The starting design is a 68-residue helical minibinder, modelled with its second and third helices against an RloB domain-containing protein from Polyangium spumosum.

Target: MVHKIRRMGLVQRTIGARSAQLYVVATEDTHAAAQYLHALQENNLVDRSRVRIIVLPTDEGRGAPTHLLERLTEYRSGLDRCLDEDEFWAVFDVDHHRSKELSDFAMRARQKGFDIAGSNPCFELWLLLHETEDTSAVVTHAEDARAATLCEKELRRVLGQYNKKGIDTSRISRETVATAVARSAAMDDGAPWPSQVGTHVHRLVKRLPPPAVHAPSSP

Starting binder: MRELLEAILRELKRVASPEDQNYINFMLKALAESGGNPSARLIEETLRFIPRAIARIREREARRRRRR

Folding the sequences together gives this model.
Amino acid sequence: MVHKIRRMGLVQRTIGARSAQLYVVATEDTHAAAQYLHALQENNLVDRSRVRIIVLPTDEGRGAPTHLLERLTEYRSGLDRCLDEDEFWAVFDVDHHRSKELSDFAMRARQKGFDIAGSNPCFELWLLLHETEDTSAVVTHAEDARAATLCEKELRRVLGQYNKKGIDTSRISRETVATAVARSAAMDDGAPWPSQVGTHVHRLVKRLPPPAVHAPSSP
Amino acid sequence: MRELLEAILRELKRVASPEDQNYINFMLKALAESGGNPSARLIEETLRFIPRAIARIREREARRRRRR
């Protein structure tokens, strides 16, 4: 039995095969942001024939924002073929970073052709906007040293339970995502990163093509 | 049109808050480093920022008038 036919099959799939546009997304950890991005694909909220989301979390969920750019650079360097339309994003929390650090990070991202999507104080604000337009509790604590912890507490209050290590992805649907995009866009300050309570994650999510309108509507 | 965006940003800088001035400086640097041909994404970012900065300037001006 000869396995030489395998090489012809590989050649055909490489040559002339449809190439999905890549959205390569670095996240600060394996928690909420990474799980959310996986859920967009798993819940059929992205047209997988046109795009593919690659999530690059850190091993320890920590580090300066520049580590996100290093992860994106390494991934891009390892691609056999990088298309002009491929996109490279860093998703990060604004909390715990100084303004100078964020400015340098944003400029370096631009110089490399990468995009950024920050959340102030943290990614849980983006999740909260799926459930409510009321951000008053988060705004009240905006200058608190524990702003991100208090934002997570507000999300937990609204959801009834919340664990960043295992988010409830059943609440991520076509309708709740569209709602979160609208709510986030309404508070978008236009800046490179959000200096006030707000999130830019909608800037990424709105670029992902949804599947056909006829999506499963039953739980 | 890098030059048009730069001209608009420079005029806004004259009246913007200190925080928006920092963002304007960031965008002016990004436009300068783009050479003669800024990317579509940089143009989109700049066009997203400008009307919102204008709105913030107008809101501050209106607040100052009411406090008199």

The binder's second helix sets Y23 and F26 against the target's loop around P192 and W193, with F26 also reaching A106 and M107 on a neighboring helix. Its third helix follows the target's D188 to G190 and forms salt bridges through R41 and E45.

Every structure and effect described here comes from computer prediction of the interface, with nothing measured. Each design makes substitutions in the parent sequence, the best binder so far.

## Design 1: F26L+R41P+R52L

Binder F26 rests on the target's M107 and W193, R41 pairs with target E87 and D115, and R52 hydrogen-bonds to the target's D188 backbone. The substitutions leave the predicted hold looser than the parent's. The binder docks elsewhere, with L26 against target P57, E74 and Y75. Losing a ring and two polar anchors probably undermines the original site.

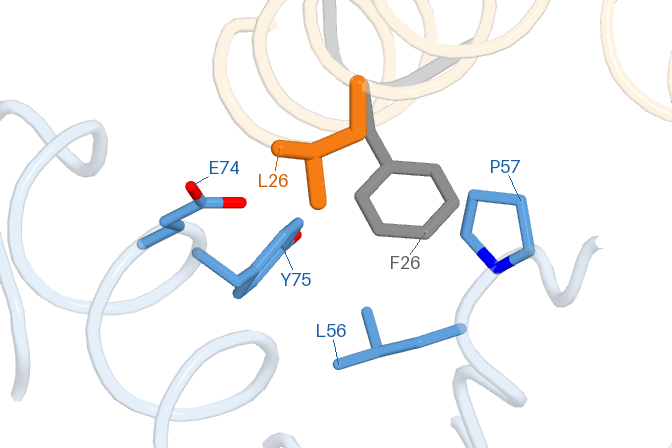
F26L near target P57, E74 and Y75, with the binders overlaid, the old side chain gray, the new one orange and target residues blue. Each close-up shows one of several predicted models, with close polar atoms joined by dashes; the text follows the consensus of the predictions, so the two can differ.

## Design 2: F26Q+E33R

F26 covers a largely nonpolar target patch, and E33 hydrogen-bonds to target Q111. Put simply, this pair is predicted to make the binder stick far less tightly. No reliable pose emerges. Glutamine may suit that patch poorly, and arginine may be repelled by target R110.

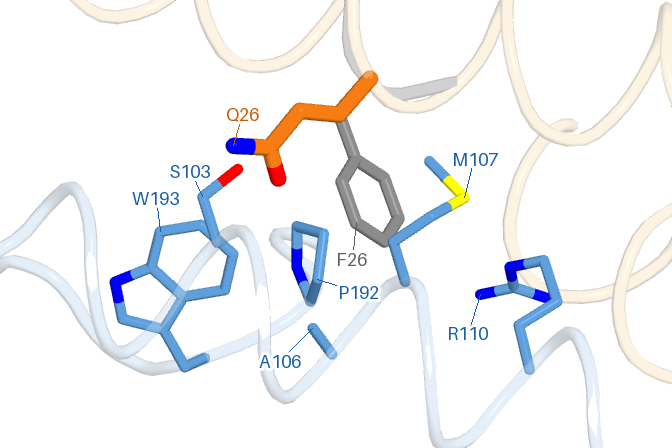
F26Q overlaid on the parent's pose, by target M107, P192 and W193.

## Design 3: R48M+R52I

R48 lies against target G190, close to the positively charged R203 and K206, while R52 bonds to the target's D188 backbone. In the prediction, this design falls far short of the parent. Its placement is uncertain. Methionine removes a possible repulsion, but isoleucine cannot supply the side-chain hydrogen bond, which may matter more.

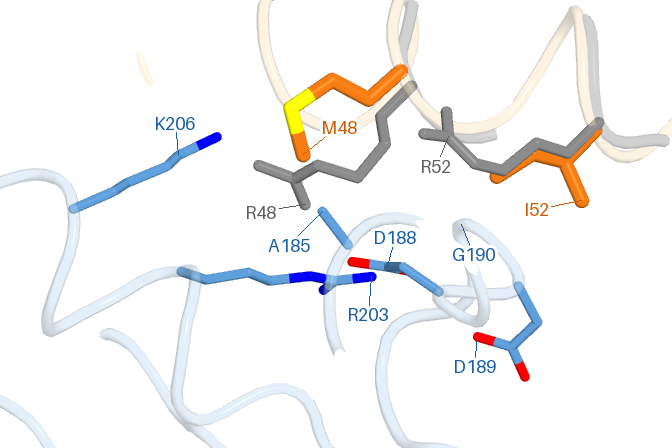
R48M+R52I overlaid on the parent's pose, by target D188, G190 and R203.

## Design 4: R41K+R48M

R41 bridges to target E87 and D115, and R48 touches target G190 and R203. The R41K+R48M form is expected to grip less tightly. K41 keeps both salt bridges, while M48 only grazes the loop. Removing the charge at 48 may achieve little unless the replacement packs well.

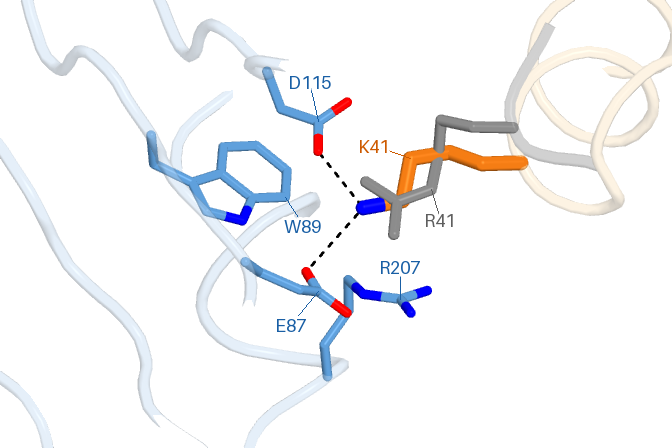
R41K with target E87, D115 and R207.

## Design 5: F26M+L42W+R56K

F26 sits on target P192 and W193, L42 touches target R110, and R56 bonds to the target's D189 backbone. These changes leave the modelled hold much looser. With no dependable pose, the cause is unclear, though a lost ring at 26 and extra bulk at 42 are both plausible.

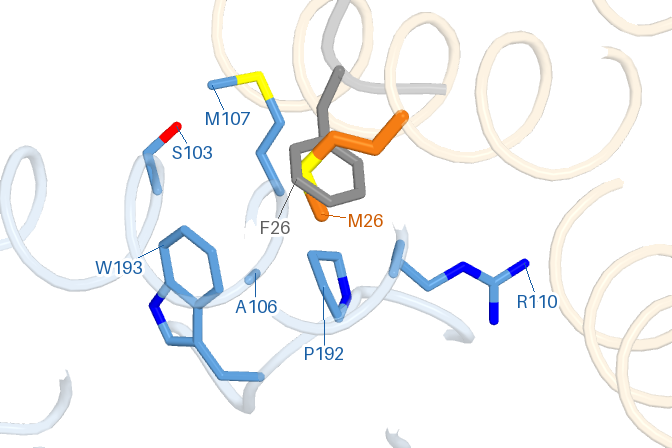
F26M with target M107, P192 and W193.

## Design 6: Y23L+L42A

Y23 lies along target A191, P192, W193 and S195 and bonds to the W193 backbone, while L42 meets target R110. Shrinking both is predicted to make the binder stick much less tightly. The model cannot place it with confidence. Leucine offers neither a flat face nor a hydrogen-bonding group, a likely handicap on this loop.

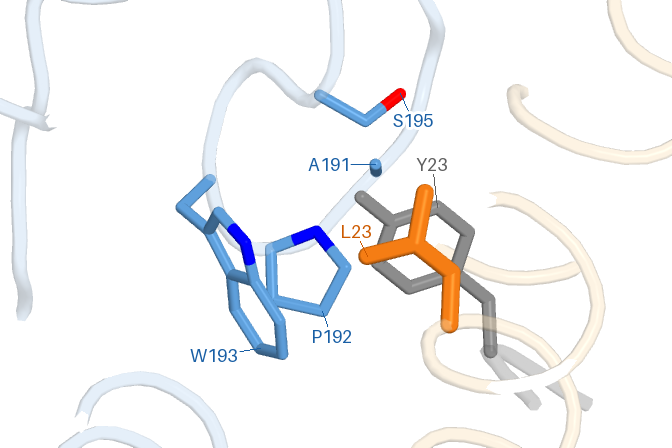
Y23L with target P192, W193 and S195.

## Design 7: E19K+Y23F+E45K

E19 hydrogen-bonds to target S195, Y23 to the target's W193 backbone, and E45 pairs with target R110. This combination underperforms the parent in the prediction. F23 preserves the packing, but the hydrogen bonds at 19 and 23 are gone. K45 switches to target D115 as binder E33 takes over R110. With the charges finding new partners, the missing hydrogen bonds may explain the decline.

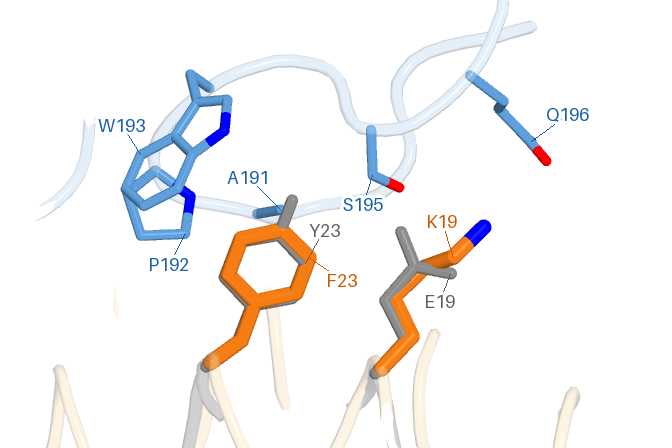
Y23F+E19K with target P192, W193 and S195.

## Design 8: Y23S+R56H

Y23 and R56 both bond to the target loop's backbone, at W193 and D189 respectively. The Y23S+R56H form has a weaker predicted grip. S23 touches only P192, H56 turns to target Q196, and binder F26 loses W193. New polar contacts elsewhere apparently cannot compensate, and serine is probably too short to replace the ring.

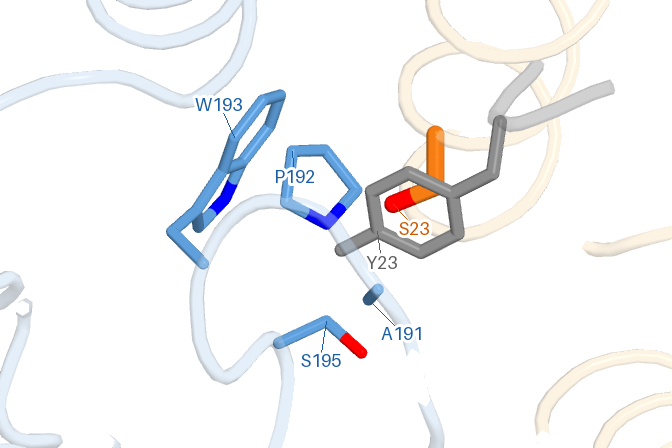
Y23S with target A191, P192 and W193.

## Design 9: F26L+L42Q

F26 spans target A106, M107, P192 and W193, and L42 leans on target R110. The substitutions leave the computed hold far looser. L26 reaches only M107 and P192, Q42 hardly meets R110, and binder M27 slips off P192. Leucine seems too small for the space between the target's helix and loop, though Q42 may share the cost.

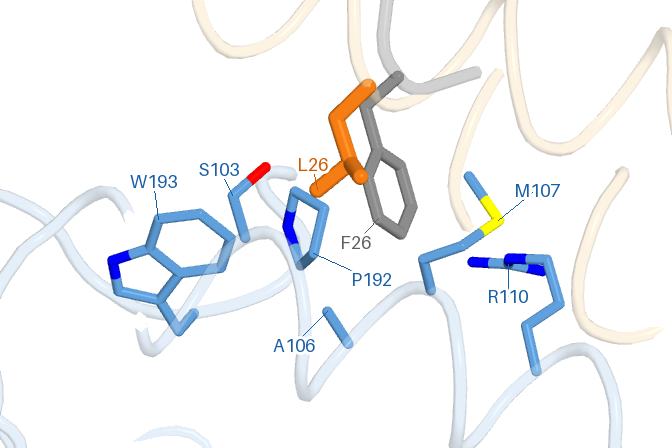
F26L with target A106, M107, P192 and W193.

## Design 10: R14K+Y23H+R48F

R14 has no consistent target contact, Y23 lines the target's loop at W193, and R48 sits near target R203 and K206. Put simply, the trio is predicted to make the binder stick more tightly, and it becomes the parent sequence.

H23 keeps the packing and the W193 backbone bond, and also bonds to target S195, which binder E19 now merely touches. F48 lies on target D188 and G190, while K14 stays clear of the interface. Binder N22 gains a bond to target S99, although R41 loses target E87 and L42 leaves target R110. Histidine's two ring nitrogens and an uncharged, flat face at 48 are plausible contributors, but their effects cannot be separated.

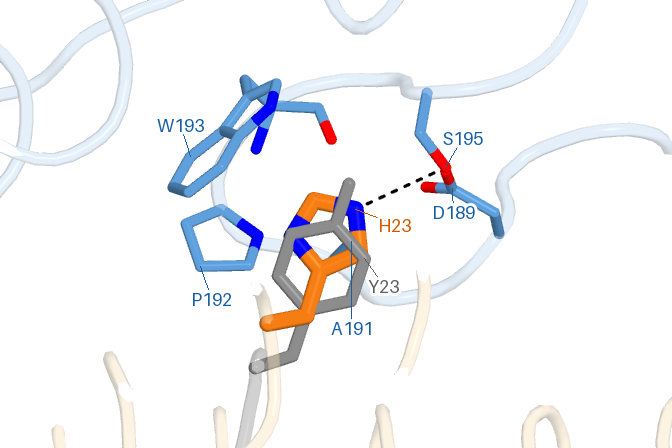
Y23H with target P192, W193 and S195.

## Design 11: E19I+F26M+F49Y

E19 touches target S195, F26 fills the space by target M107 and W193, and F49 covers target G190 and A191. The result is predicted to do far worse than the new parent. The binder shifts: M26 meets only target S103 and P192, and N22 and H23 lose their hydrogen bonds. Y49 keeps its contacts, so the missing ring at 26 is a likelier cause.

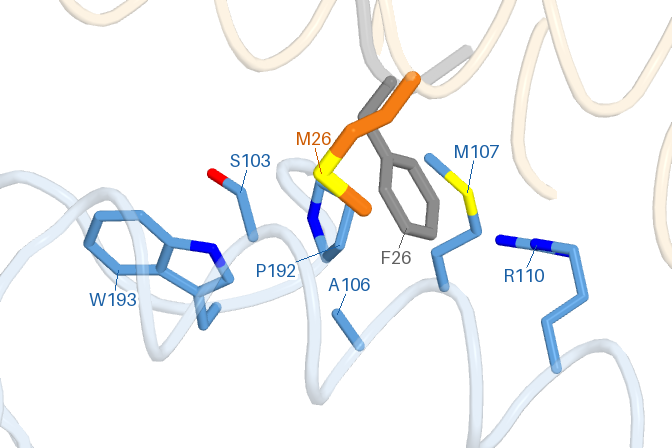
F26M with target S103, P192 and W193.

## Design 12: E33Q+R41K+F49M

E33 bonds to target Q111, R41 pairs with target D115, and F49 lies over target G190 and A191. This form is expected to grip far less tightly. It adopts another pose, with K41 at target D29 and H31 and neither Q33 nor M49 in lasting contact. Lysine kept its salt bridges in design 4, so the other substitutions may be more responsible.

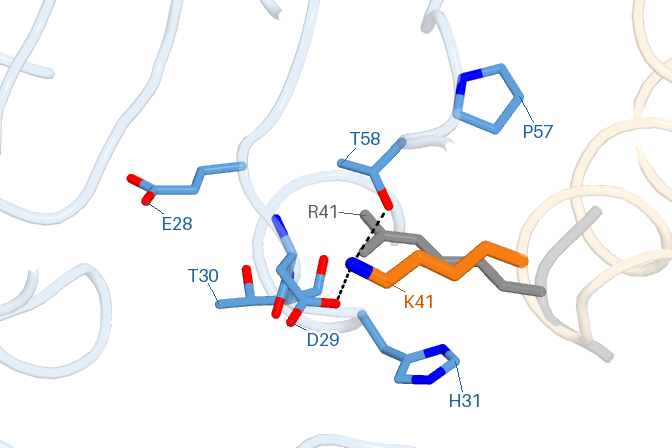
R41K near target D29 and H31, with the binders overlaid.

## Design 13: F48I+F49I+R56T

F48 and F49 together cover target D188, G190 and A191, and R56 bonds to the target's D189 backbone. Replacing them leaves the predicted hold much looser. No convincing pose remains. Glycine leaves its backbone exposed, and branched isoleucines may cover it less well than flat rings.

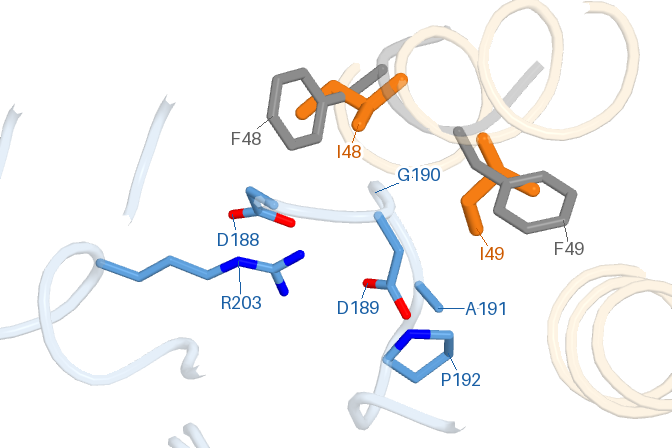
F48I+F49I overlaid on the parent's pose, by target D188, G190 and A191.

## Design 14: N22A+K29R+R41E

N22 bonds to target S99, K29 touches target M107, and R41 pairs with target D115. In the model, these substitutions make the binder stick far less tightly. Its position is unresolved. Alanine cannot make the S99 bond, and glutamate would probably repel D115.

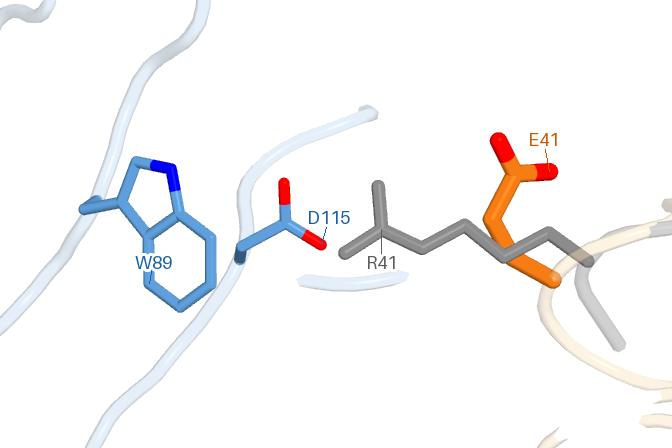
R41E overlaid on the parent's pose, by target W89 and D115.

## Design 15: M27D+K29F+F49L

M27 rests on target P192, K29 on target M107, and F49 on target G190 and A191. This design underperforms the parent by a wide predicted margin. There is no trustworthy pose to explain why, but a charge beside the nonpolar proline and a lost ring at 49 could both hurt.

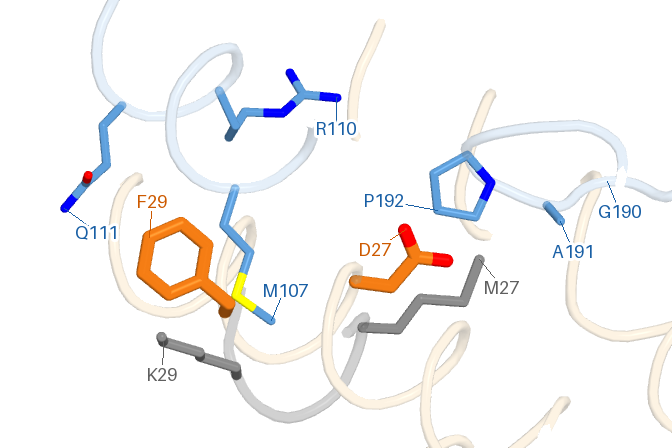
K29F+M27D with target M107, R110 and P192.

## Design 16: F26Y+R52K

F26 nestles among target A106, M107, P192 and W193, while R52 bonds to the target's D188 backbone and touches D189. The F26Y+R52K form is predicted to grip more tightly and becomes the parent sequence.

Y26 retains all four contacts and adds a hydrogen bond to target R110. K52 keeps the backbone bond and lies along target D188, D189 and G190, though binder M27 leaves P192. Both substitutions seem to preserve a useful interaction while adding to it, and either could drive the gain.

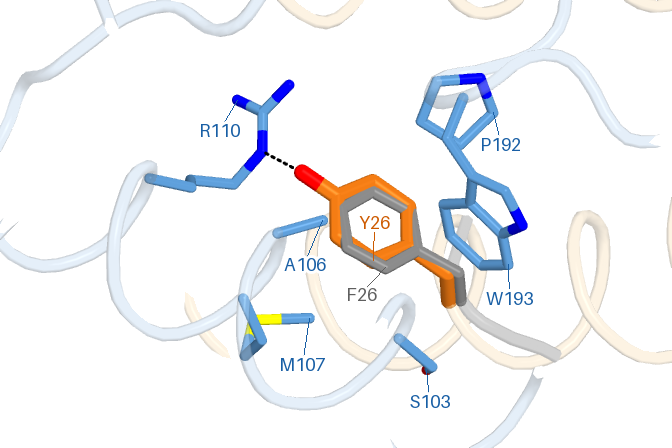
F26Y with target M107, R110, P192 and W193.

## Design 17: F48L+R56Q

F48 covers target D188 and G190, and R56 bonds to the target's D189 backbone. These substitutions leave the modelled hold far looser and are not kept. The pose is uncertain. Leucine lacks the flat face, and glutamine is shorter and uncharged, so either may loosen the third helix from this acidic loop.

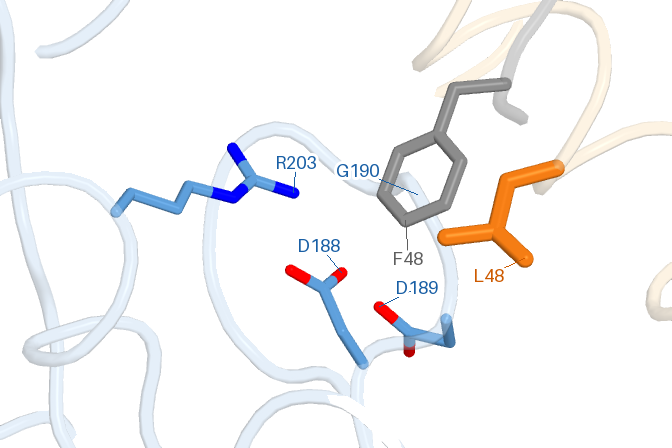
F48L with target D188, G190 and R203.

## What this target wants

The best binder is design 16, carrying R14K+Y23H+F26Y+R48F+R52K. It has a confidently modelled interface and is predicted to bind far better than the start.

Its sequence: MRELLEAILRELKKVASPEDQNHINYMLKALAESGGNPSARLIEETLFFIPKAIARIREREARRRRRR

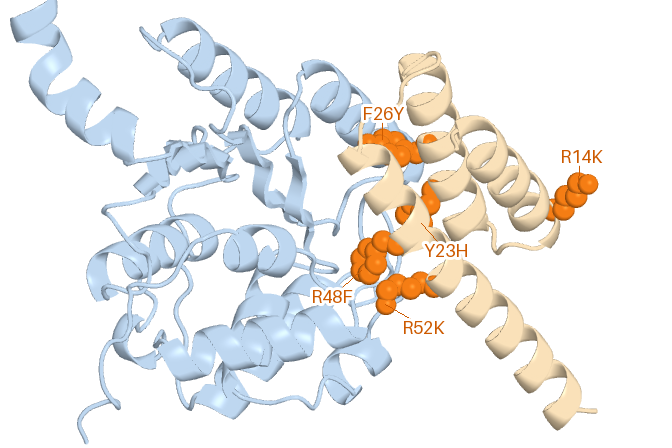
The whole complex, with the target pale blue, the binder pale orange and side chains that differ from the start as orange spheres.

Because substitutions always came in groups, each preference is an inference. The predictions favor rings along the target's loop from D188 to S195. Binder position 23 suits histidine, which packs while bonding to target W193 and S195. Position 26 suits an aromatic residue, with tyrosine also reaching target R110. Phenylalanines at 48 and 49 cover the backbone around target G190.

Around that core, the predictions favor long, positive side chains on the binder: K52 and R56 for the target's D188 and D189 backbone, and R41 for target D115. Binder E45 complements target R110, while N22 and E33 bond to target S99 and Q111.

They disfavor replacing any of the four rings with a small or aliphatic side chain, placing a nonpolar residue at 52, or reversing the charge at 41. Every design that changed R56 also fared worse, so it is safest left in place.